Antibody variants against a Streptomyces DUF5133 protein

The binder, an antibody Fv, covers a mostly helical surface of a DUF5133 domain-containing protein from Streptomyces. The patch mixes nonpolar, polar and charged side chains and extends onto the loop at the target's N-terminus.

Target sequence: MLMPHPEVLRRLLAEYEAAAVDEPAGATGEPGPRTRDLAYTLCVSTGTRDVRRALEAARRQLADALEPAPVPGGAHAGVAD

Starting design: VH: QVQLQESGPGLVKPSETLSLTCTVSGFSITLSIWHWVRQAPGKGLEWLGVILPNGFAQYNTPFTSRLTISVDTSKNQFSLKLSSVTAADTAVYYCARDVEGEFQHWGQGTLVTVSS VL: EIVLTQSPDFQSVTPKEKVTITCRASQSVSKDLHWYQQKPDQSPKLLIKHASESVSGIPSRFSGSGSGTDFTLTINSLEAEDAATYYCQQSEGLPSTFGQGTKLEIK

Folding the sequences together gives this model.
Amino acid sequence: MLMPHPEVLRRLLAEYEAAAVDEPAGATGEPGPRTRDLAYTLCVSTGTRDVRRALEAARRQLADALEPAPVPGGAHAGVAD
Amino acid sequence: QVQLQESGPGLVKPSETLSLTCTVSGFSITLSIWHWVRQAPGKGLEWLGVILPNGFAQYNTPFTSRLTISVDTSKNQFSLKLSSVTAADTAVYYCARDVEGEFQHWGQGTLVTVSS
Amino acid sequence: EIVLTQSPDFQSVTPKEKVTITCRASQSVSKDLHWYQQKPDQSPKLLIKHASESVSGIPSRFSGSGSGTDFTLTINSLEAEDAATYYCQQSEGLPSTFGQGTKLEIK
């Protein structure tokens, strides 16, 4: 069984944020290597082109996961059958 | 140090399913992107597919109907299944870790021969 | 699919000479082009990443250049141990693709 999407995203986001704290930006503003690696993984995992958009997408998806899911019954009705 | 190791049967009969596992050590499989690549004897490298941390996979077009890539996070492994194999599927199979698009870490490769 | 075409397919070279291998993409891959070396019975080894970035542990005689569609791998002062097959790989799009390879042999 695949890991639930919100849990994977939460782990990636947490690891990225930790790396960004541990690895200060270089003299020209570039991120450190672990931060870059995790940013890339976040971008690919969220279908975005840069880390800022990846963070927005990840945070939005995590926020949606905290809302009550539509009862499967609608998609819902398919389950209620 | 990140290490990848392919494992699985070296001989598979035609029409059966080729099944391989890549065991990853030194890094969490959920924090990176993983690929399968193969190389027929005497030929070049052929990309097969990729699996994302959340288990979503994408496959090279010729393999979309026969190829499945999956993850087992509890074992820190990802796997390849290629159904309905023929002699054309004889190759060395590699797993690889994607770091910003380049394949920075490779397994040693495992030869799979498809033969009656 | 982005096709990568390498040139030449094969080259017999003399030690200490400069060698260039080209890779041309069928559409722009920006700088998302990487070079690998493969010796017989070994896994590919990353030589150059993102067109021109060095890789730790790789001899400085290896360098890369290019952007967009035209890329070059250069070996300055070839060594006998450089006899191998060389591949370019693009990561701009899926499927990721490889060039057909360039085999270098020592004269």
């Amino acid at each position: 069984m695949l890991m639930p999407h919100p849990e994977v995203l939460r782990r990636l986001l947490a690891e990225y944020e930790a790396a960004a704290v541990d690895e200060p930006a270089g003299a020209t503003g570039e991120p450190g290597p672990r931060t870059r690696d995790l940013a890339y993984t976040l971008c690919v995992s969220t279908g975005t082109r840069d880390v800022r958009r990846a963070l927005e997408a990840a945070r939005r998806q995590l926020a949606d996961a905290l809302e009550p899911a539509p009862v499967p019954g609608g998609a819902h009705a398919g389950v209620a059958d | 140090q990140v290490q990848l190791q392919e494992s699985g049967p070296g001989l598979v009969k035609p029409s059966e399913t080729l099944s391989l596992t890549c065991t990853v050590s030194g890094f969490s499989i959920t924090l990176s992107i993983w690929h399968w690549v193969r190389q027929a004897p005497g030929k070049g490298l052929e990309w097969l597919g990729v699996i994302l941390p959340n288990g979503f996979a994408q496959y090279n077009t010729p393999f979309t109907s026969r190829l499945t890539i999956s993850v087992d996070t509890s074992k820190n492994q990802f796997s390849l299944k290629l159904s309905s194999v023929t002699a054309a599927d004889t190759a060395v199979y590699y797993c690889a870790r994607d770091v910003e698009g380049e394949f920075q870490h490779w397994g040693q490769g495992t030869l799979v021969t498809v033969s009656s | 699919e982005i096709v990568l075409t390498q040139s030449p397919d094969f080259q017999s070279v003399t030690p200490k000479e400069k060698v260039t291998i080209t890779c041309r993409a069928s559409q722009s891959v920006s700088k998302d082009l990487h070079w690998y070396q493969q010796k017989p019975d070994q896994s590919p080894k990353l030589l150059i990443k993102h067109a021109s970035e060095s890789v730790s542990g790789i001899p400085s005689r290896f360098s890369g250049s290019g952007s967009g569609t035209d890329f070059t791998l250069t070996i300055n002062s070839l060594e006998a141990e450089d006899a191998a097959t060389y591949y370019c790989q693009q990561s701009e799009g899926l499927p990721s693709t490889f060039g057909q390879g360039t085999k270098l042999e020592i004269k």

All structures and outcomes here are computed, so they describe the quality of a predicted interface that no experiment has tested. Numbering is sequential along each chain, and binder residues are marked VH or VL. Each variant is made from the running best, initially the starting design, and compared with it.

Q: What does VH D98I, in CDR-H3, do to the design?

A: It gives a predicted loss. The aspartate lies against target Y40 and hydrogen bonds to it, which an isoleucine side chain cannot do. That may be the cost, though the variant has no reliable pose to inspect.

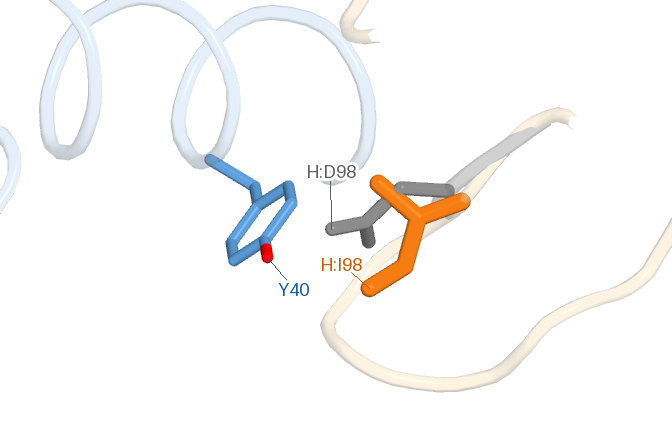
VH D98I is overlaid on the earlier pose, with the old side chain gray, the new one orange and target Y40 blue. These views use one predicted model apiece and draw its polar contacts as dashes; a bond that most other predictions lack is treated as absent in the text.

Q: How does VH I33T, in CDR-H1, fare?

A: It underperforms in silico. Isoleucine rests on target Y40, T41 and V44, while the variant's placement is uncertain. Threonine is smaller and more polar, so it probably covers this largely nonpolar patch less well.

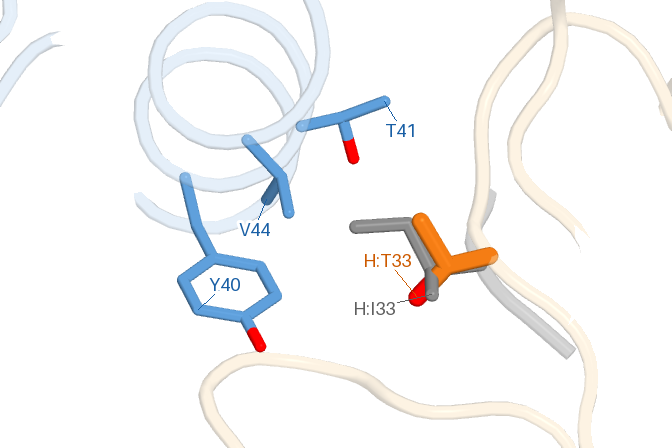
VH I33T is shown with target Y40, T41 and V44.

Q: What follows from VH L31A + VH G101A, in CDR-H1 and CDR-H3?

A: The pair is a predicted loss. Beforehand, the leucine meets target E15 and the glycine grazes target Y40. Afterwards, no dependable pose emerges. Either trimming the leucine or adding a methyl group to the glycine could be responsible.

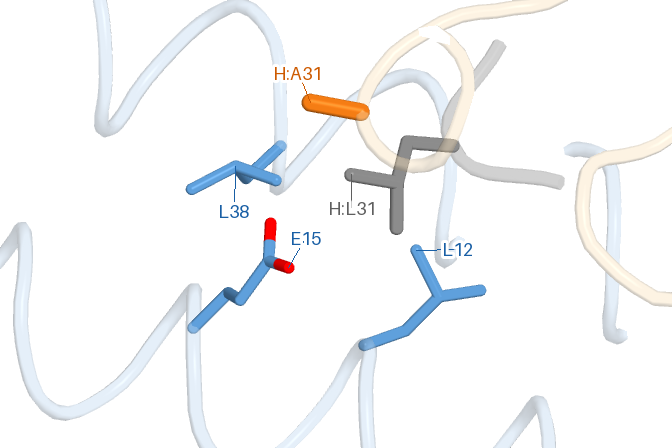
VH L31A is shown with target L12, E15 and L38.

Q: How does VH L52F, in CDR-H2, compare?

A: It underperforms the running best in silico. Leucine sits against target V44, and a larger, rigid ring may fit poorly there despite being nonpolar too. The new complex is too uncertain to confirm this.

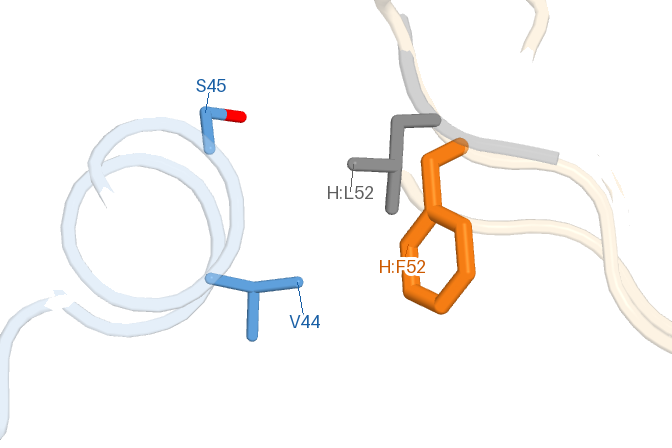
VH L52F appears beside target V44 and S45.

Q: What is the effect of VH T30S + VH L31S, both in CDR-H1?

A: A loss is predicted. The threonine touches target M3 and hydrogen bonds to target R11, while the leucine contacts target E15. Serines offer less packing surface, a plausible cause, but the variant cannot be placed reliably and the mutations' effects cannot be separated.

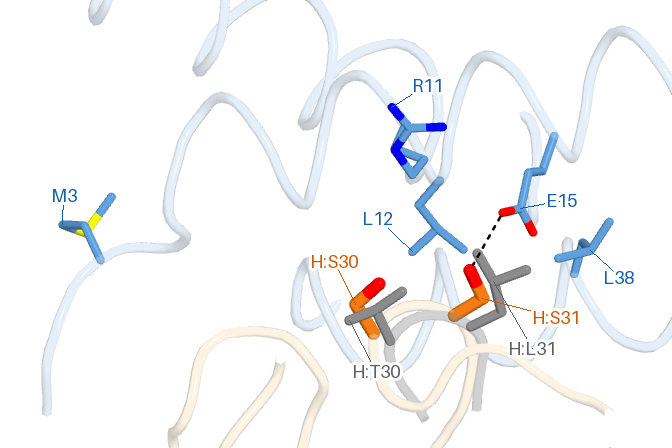
VH T30S + VH L31S is shown with target M3, R11, L12, E15 and L38.

Q: What does VH L31G do on its own?

A: It underperforms in silico. Glycine removes the side chain that meets target E15 and frees the backbone, and the pose becomes uncertain. Each variant that shrinks this leucine fares worse, suggesting that its bulk is useful.

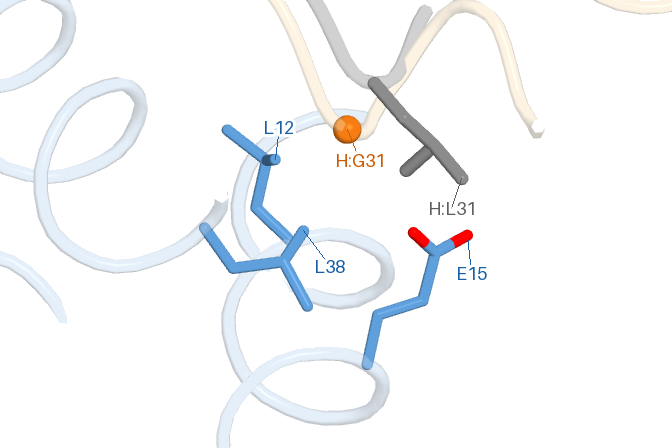
VH L31G appears with target L12, E15 and L38.

Q: How does VH V99T + VL E92R, in CDR-H3 and CDR-L3, fare?

A: It brings a predicted gain and becomes the running best. Valine only brushes target D37, whereas the similarly shaped threonine settles against it, perhaps because a hydroxyl suits a charged neighbor. VL position 92 reverses charge but has no lasting target contact in either form. Neither mutation can be credited alone.

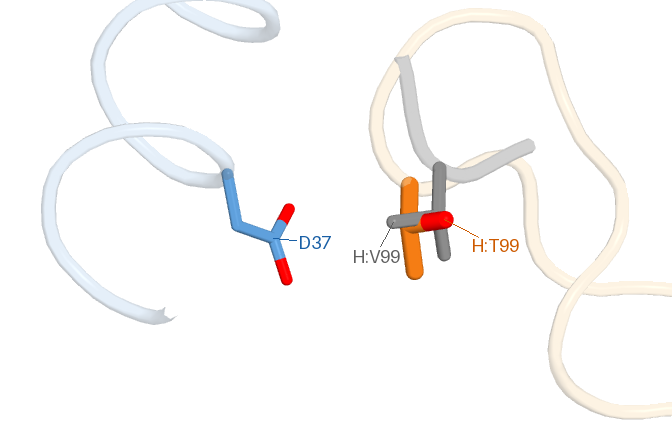
VH V99T is shown beside target D37.

Q: What happens with VH I33E?

A: The predicted loss is large. A charge replaces the isoleucine that covers target Y40, T41 and V44, and no trustworthy pose remains. Burying a carboxylate is costly, and together with the threonine result this points to a preference for a nonpolar side chain.

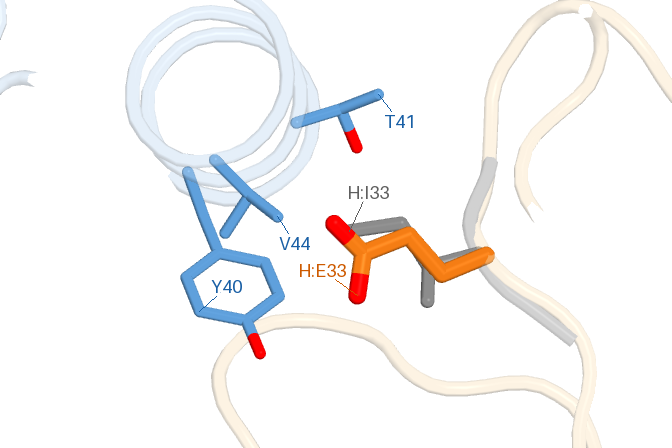
VH I33E is overlaid on the earlier pose with target Y40, T41 and V44.

Q: How does VH E100I, in CDR-H3, compare?

A: It outperforms the running best in silico and is carried forward. Glutamate contacts target R36 and Y40 and forms a salt bridge with that arginine. Isoleucine gives up the bridge but still touches both and also reaches target D37. Removing a negative charge near that aspartate may help. Elsewhere, VH D72 and VH T73 gain hydrogen bonds to the backbone of target M1, and VL K49 no longer sits near the like charge of target R36.

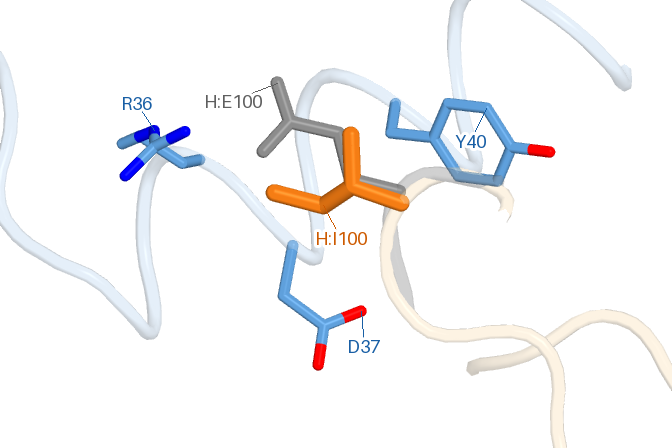
VH E100I is shown with target R36, D37 and Y40.

Q: What does VH T30V do?

A: It yields a predicted gain and is kept. In the running best, the threonine now only skims target M3, V8, R11 and L12. Valine swaps the hydroxyl for a methyl and nestles against target M3, probably a better match for the nonpolar methionine.

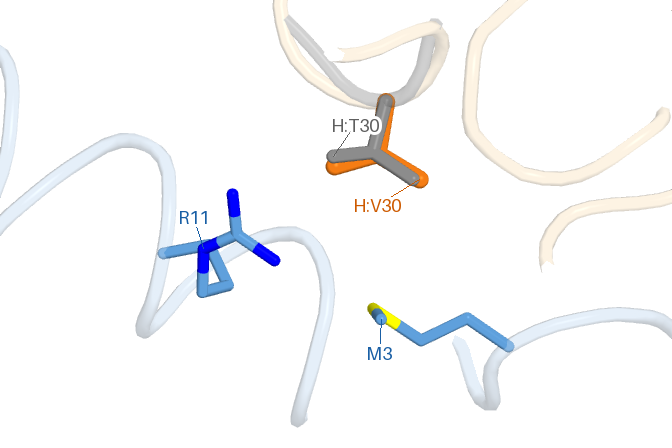
VH T30V is shown with target M3 and R11, with the old binder overlaid on the new pose.

Q: What follows from VH D98P?

A: It underperforms by a wide margin in silico. Proline still lies against target Y40 but loses the hydrogen bond, and VH T73 loses its packing and hydrogen bond with target M3. As with isoleucine here, nonpolar contact seems unable to replace the aspartate's bond. Proline may also constrain the loop.

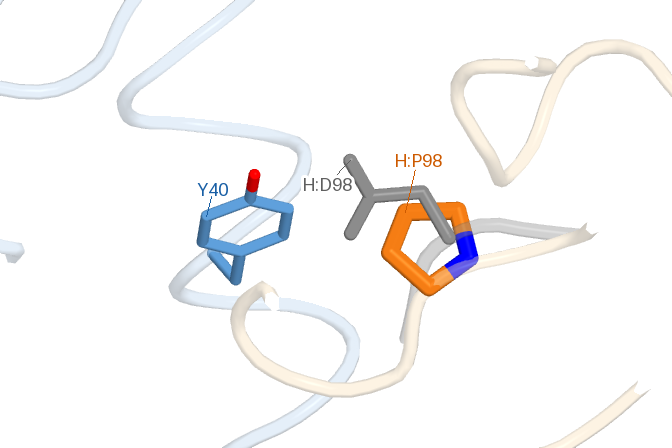
VH D98P appears beside target Y40.

Q: How does VL G93P, in CDR-L3, fare?

A: The result is a predicted loss. Neither residue makes a consistent contact with the target, so the contacts do not explain it.

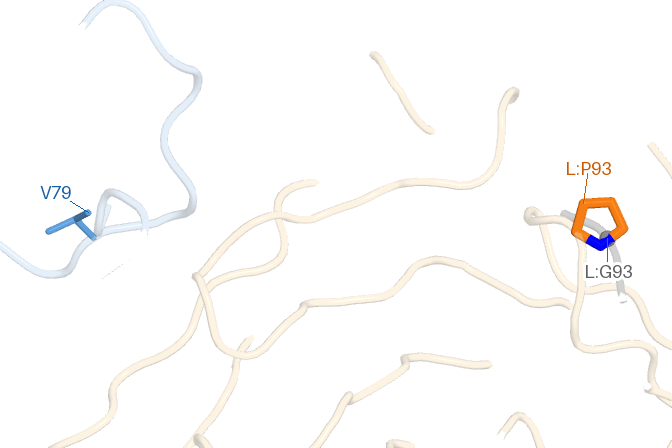
VL G93P is shown with target V79.

Q: What is the effect of VH G101I?

A: A large loss is predicted. Glycine makes only glancing contact with target Y40, and the isoleucine variant has no convincing placement. The loop may lack room for a side chain or need glycine's flexibility, which would also fit the earlier variant containing VH G101A.

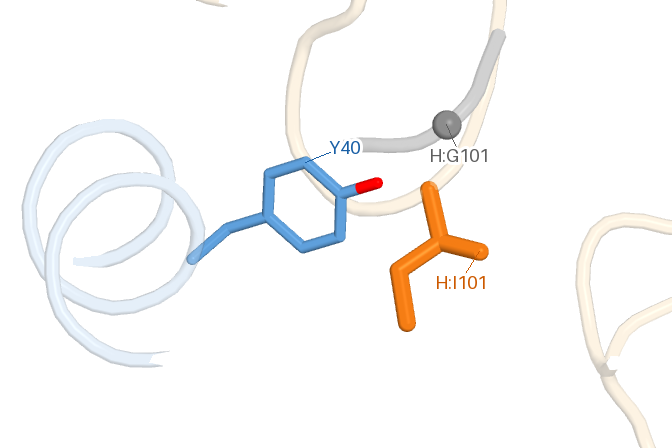
VH G101I appears beside target Y40.

Q: What happens with VH S32T, in CDR-H1?

A: It underperforms heavily in silico. Serine grazes target T41, and threonine only brushes target D37 and T41, but the binder shifts. VH L31 loses contact with target L12, and VH T73 loses its packing and hydrogen bond with target M3. The added methyl may be enough to unseat the loop.

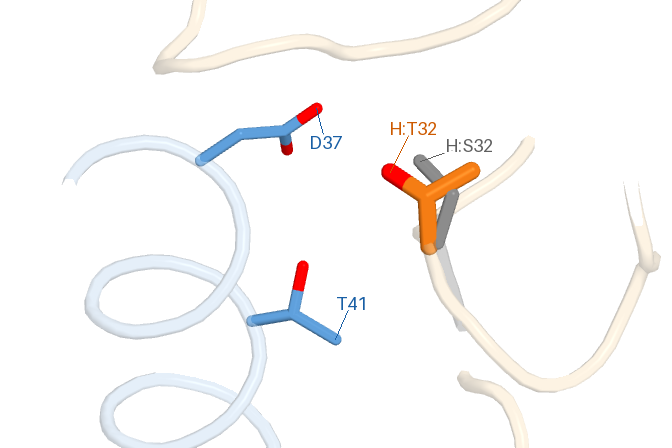
VH S32T is shown with target D37 and T41.

Q: How does VH I100Q compare?

A: It outperforms the running best in silico and replaces it. Glutamine keeps the contacts with target R36, D37 and Y40 and adds a hydrogen bond to that aspartate. Meanwhile, target D37 loses its salt bridge with VH R97 and its contact with VH T99, and target R11 loses its hydrogen bond with VH S28. The progression from glutamate to isoleucine to glutamine suggests that a neutral side chain suits this spot, especially one that can donate a hydrogen bond.

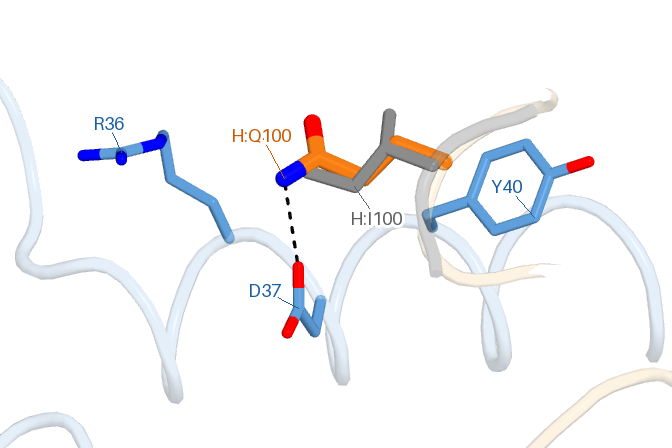
VH I100Q is shown with target R36, D37 and Y40.

The overall best design carries VH T30V + VH V99T + VH E100Q + VL E92R. It far outperforms the start in silico, and its interface is predicted with confidence.

Final design: VH: QVQLQESGPGLVKPSETLSLTCTVSGFSIVLSIWHWVRQAPGKGLEWLGVILPNGFAQYNTPFTSRLTISVDTSKNQFSLKLSSVTAADTAVYYCARDTQGEFQHWGQGTLVTVSS VL: EIVLTQSPDFQSVTPKEKVTITCRASQSVSKDLHWYQQKPDQSPKLLIKHASESVSGIPSRFSGSGSGTDFTLTINSLEAEDAATYYCQQSRGLPSTFGQGTKLEIK

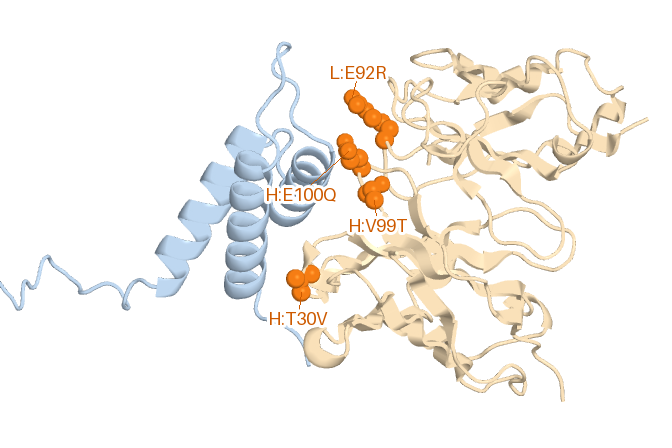
The final complex shows the target in pale blue and the binder in pale orange, with side chains that differ from the start as orange spheres.

Against this target, the predictions favor an interface carried by VH. They prefer aliphatic side chains in CDR-H1 and CDR-H2: VH V30 on target M3 and R11, VH L31 on target E15 and L38, and VH I33 and VH L52 on target V44. In CDR-H3 they favor hydrogen bonding, with VH D98 and the backbone of VH G101 engaging target Y40, and a neutral VH Q100 engaging target D37. VH N54 bonds to target H5, and framework residues VH D72 and VH T73 hold the target's N-terminal backbone, although no variant tests these positions.

The predictions disfavor shrinking VH L31, putting a polar or charged group in place of VH I33, and removing the hydrogen bond of VH D98. They also argue against added bulk at VH S32, VH L52 and VH G101, and against proline at VL G93.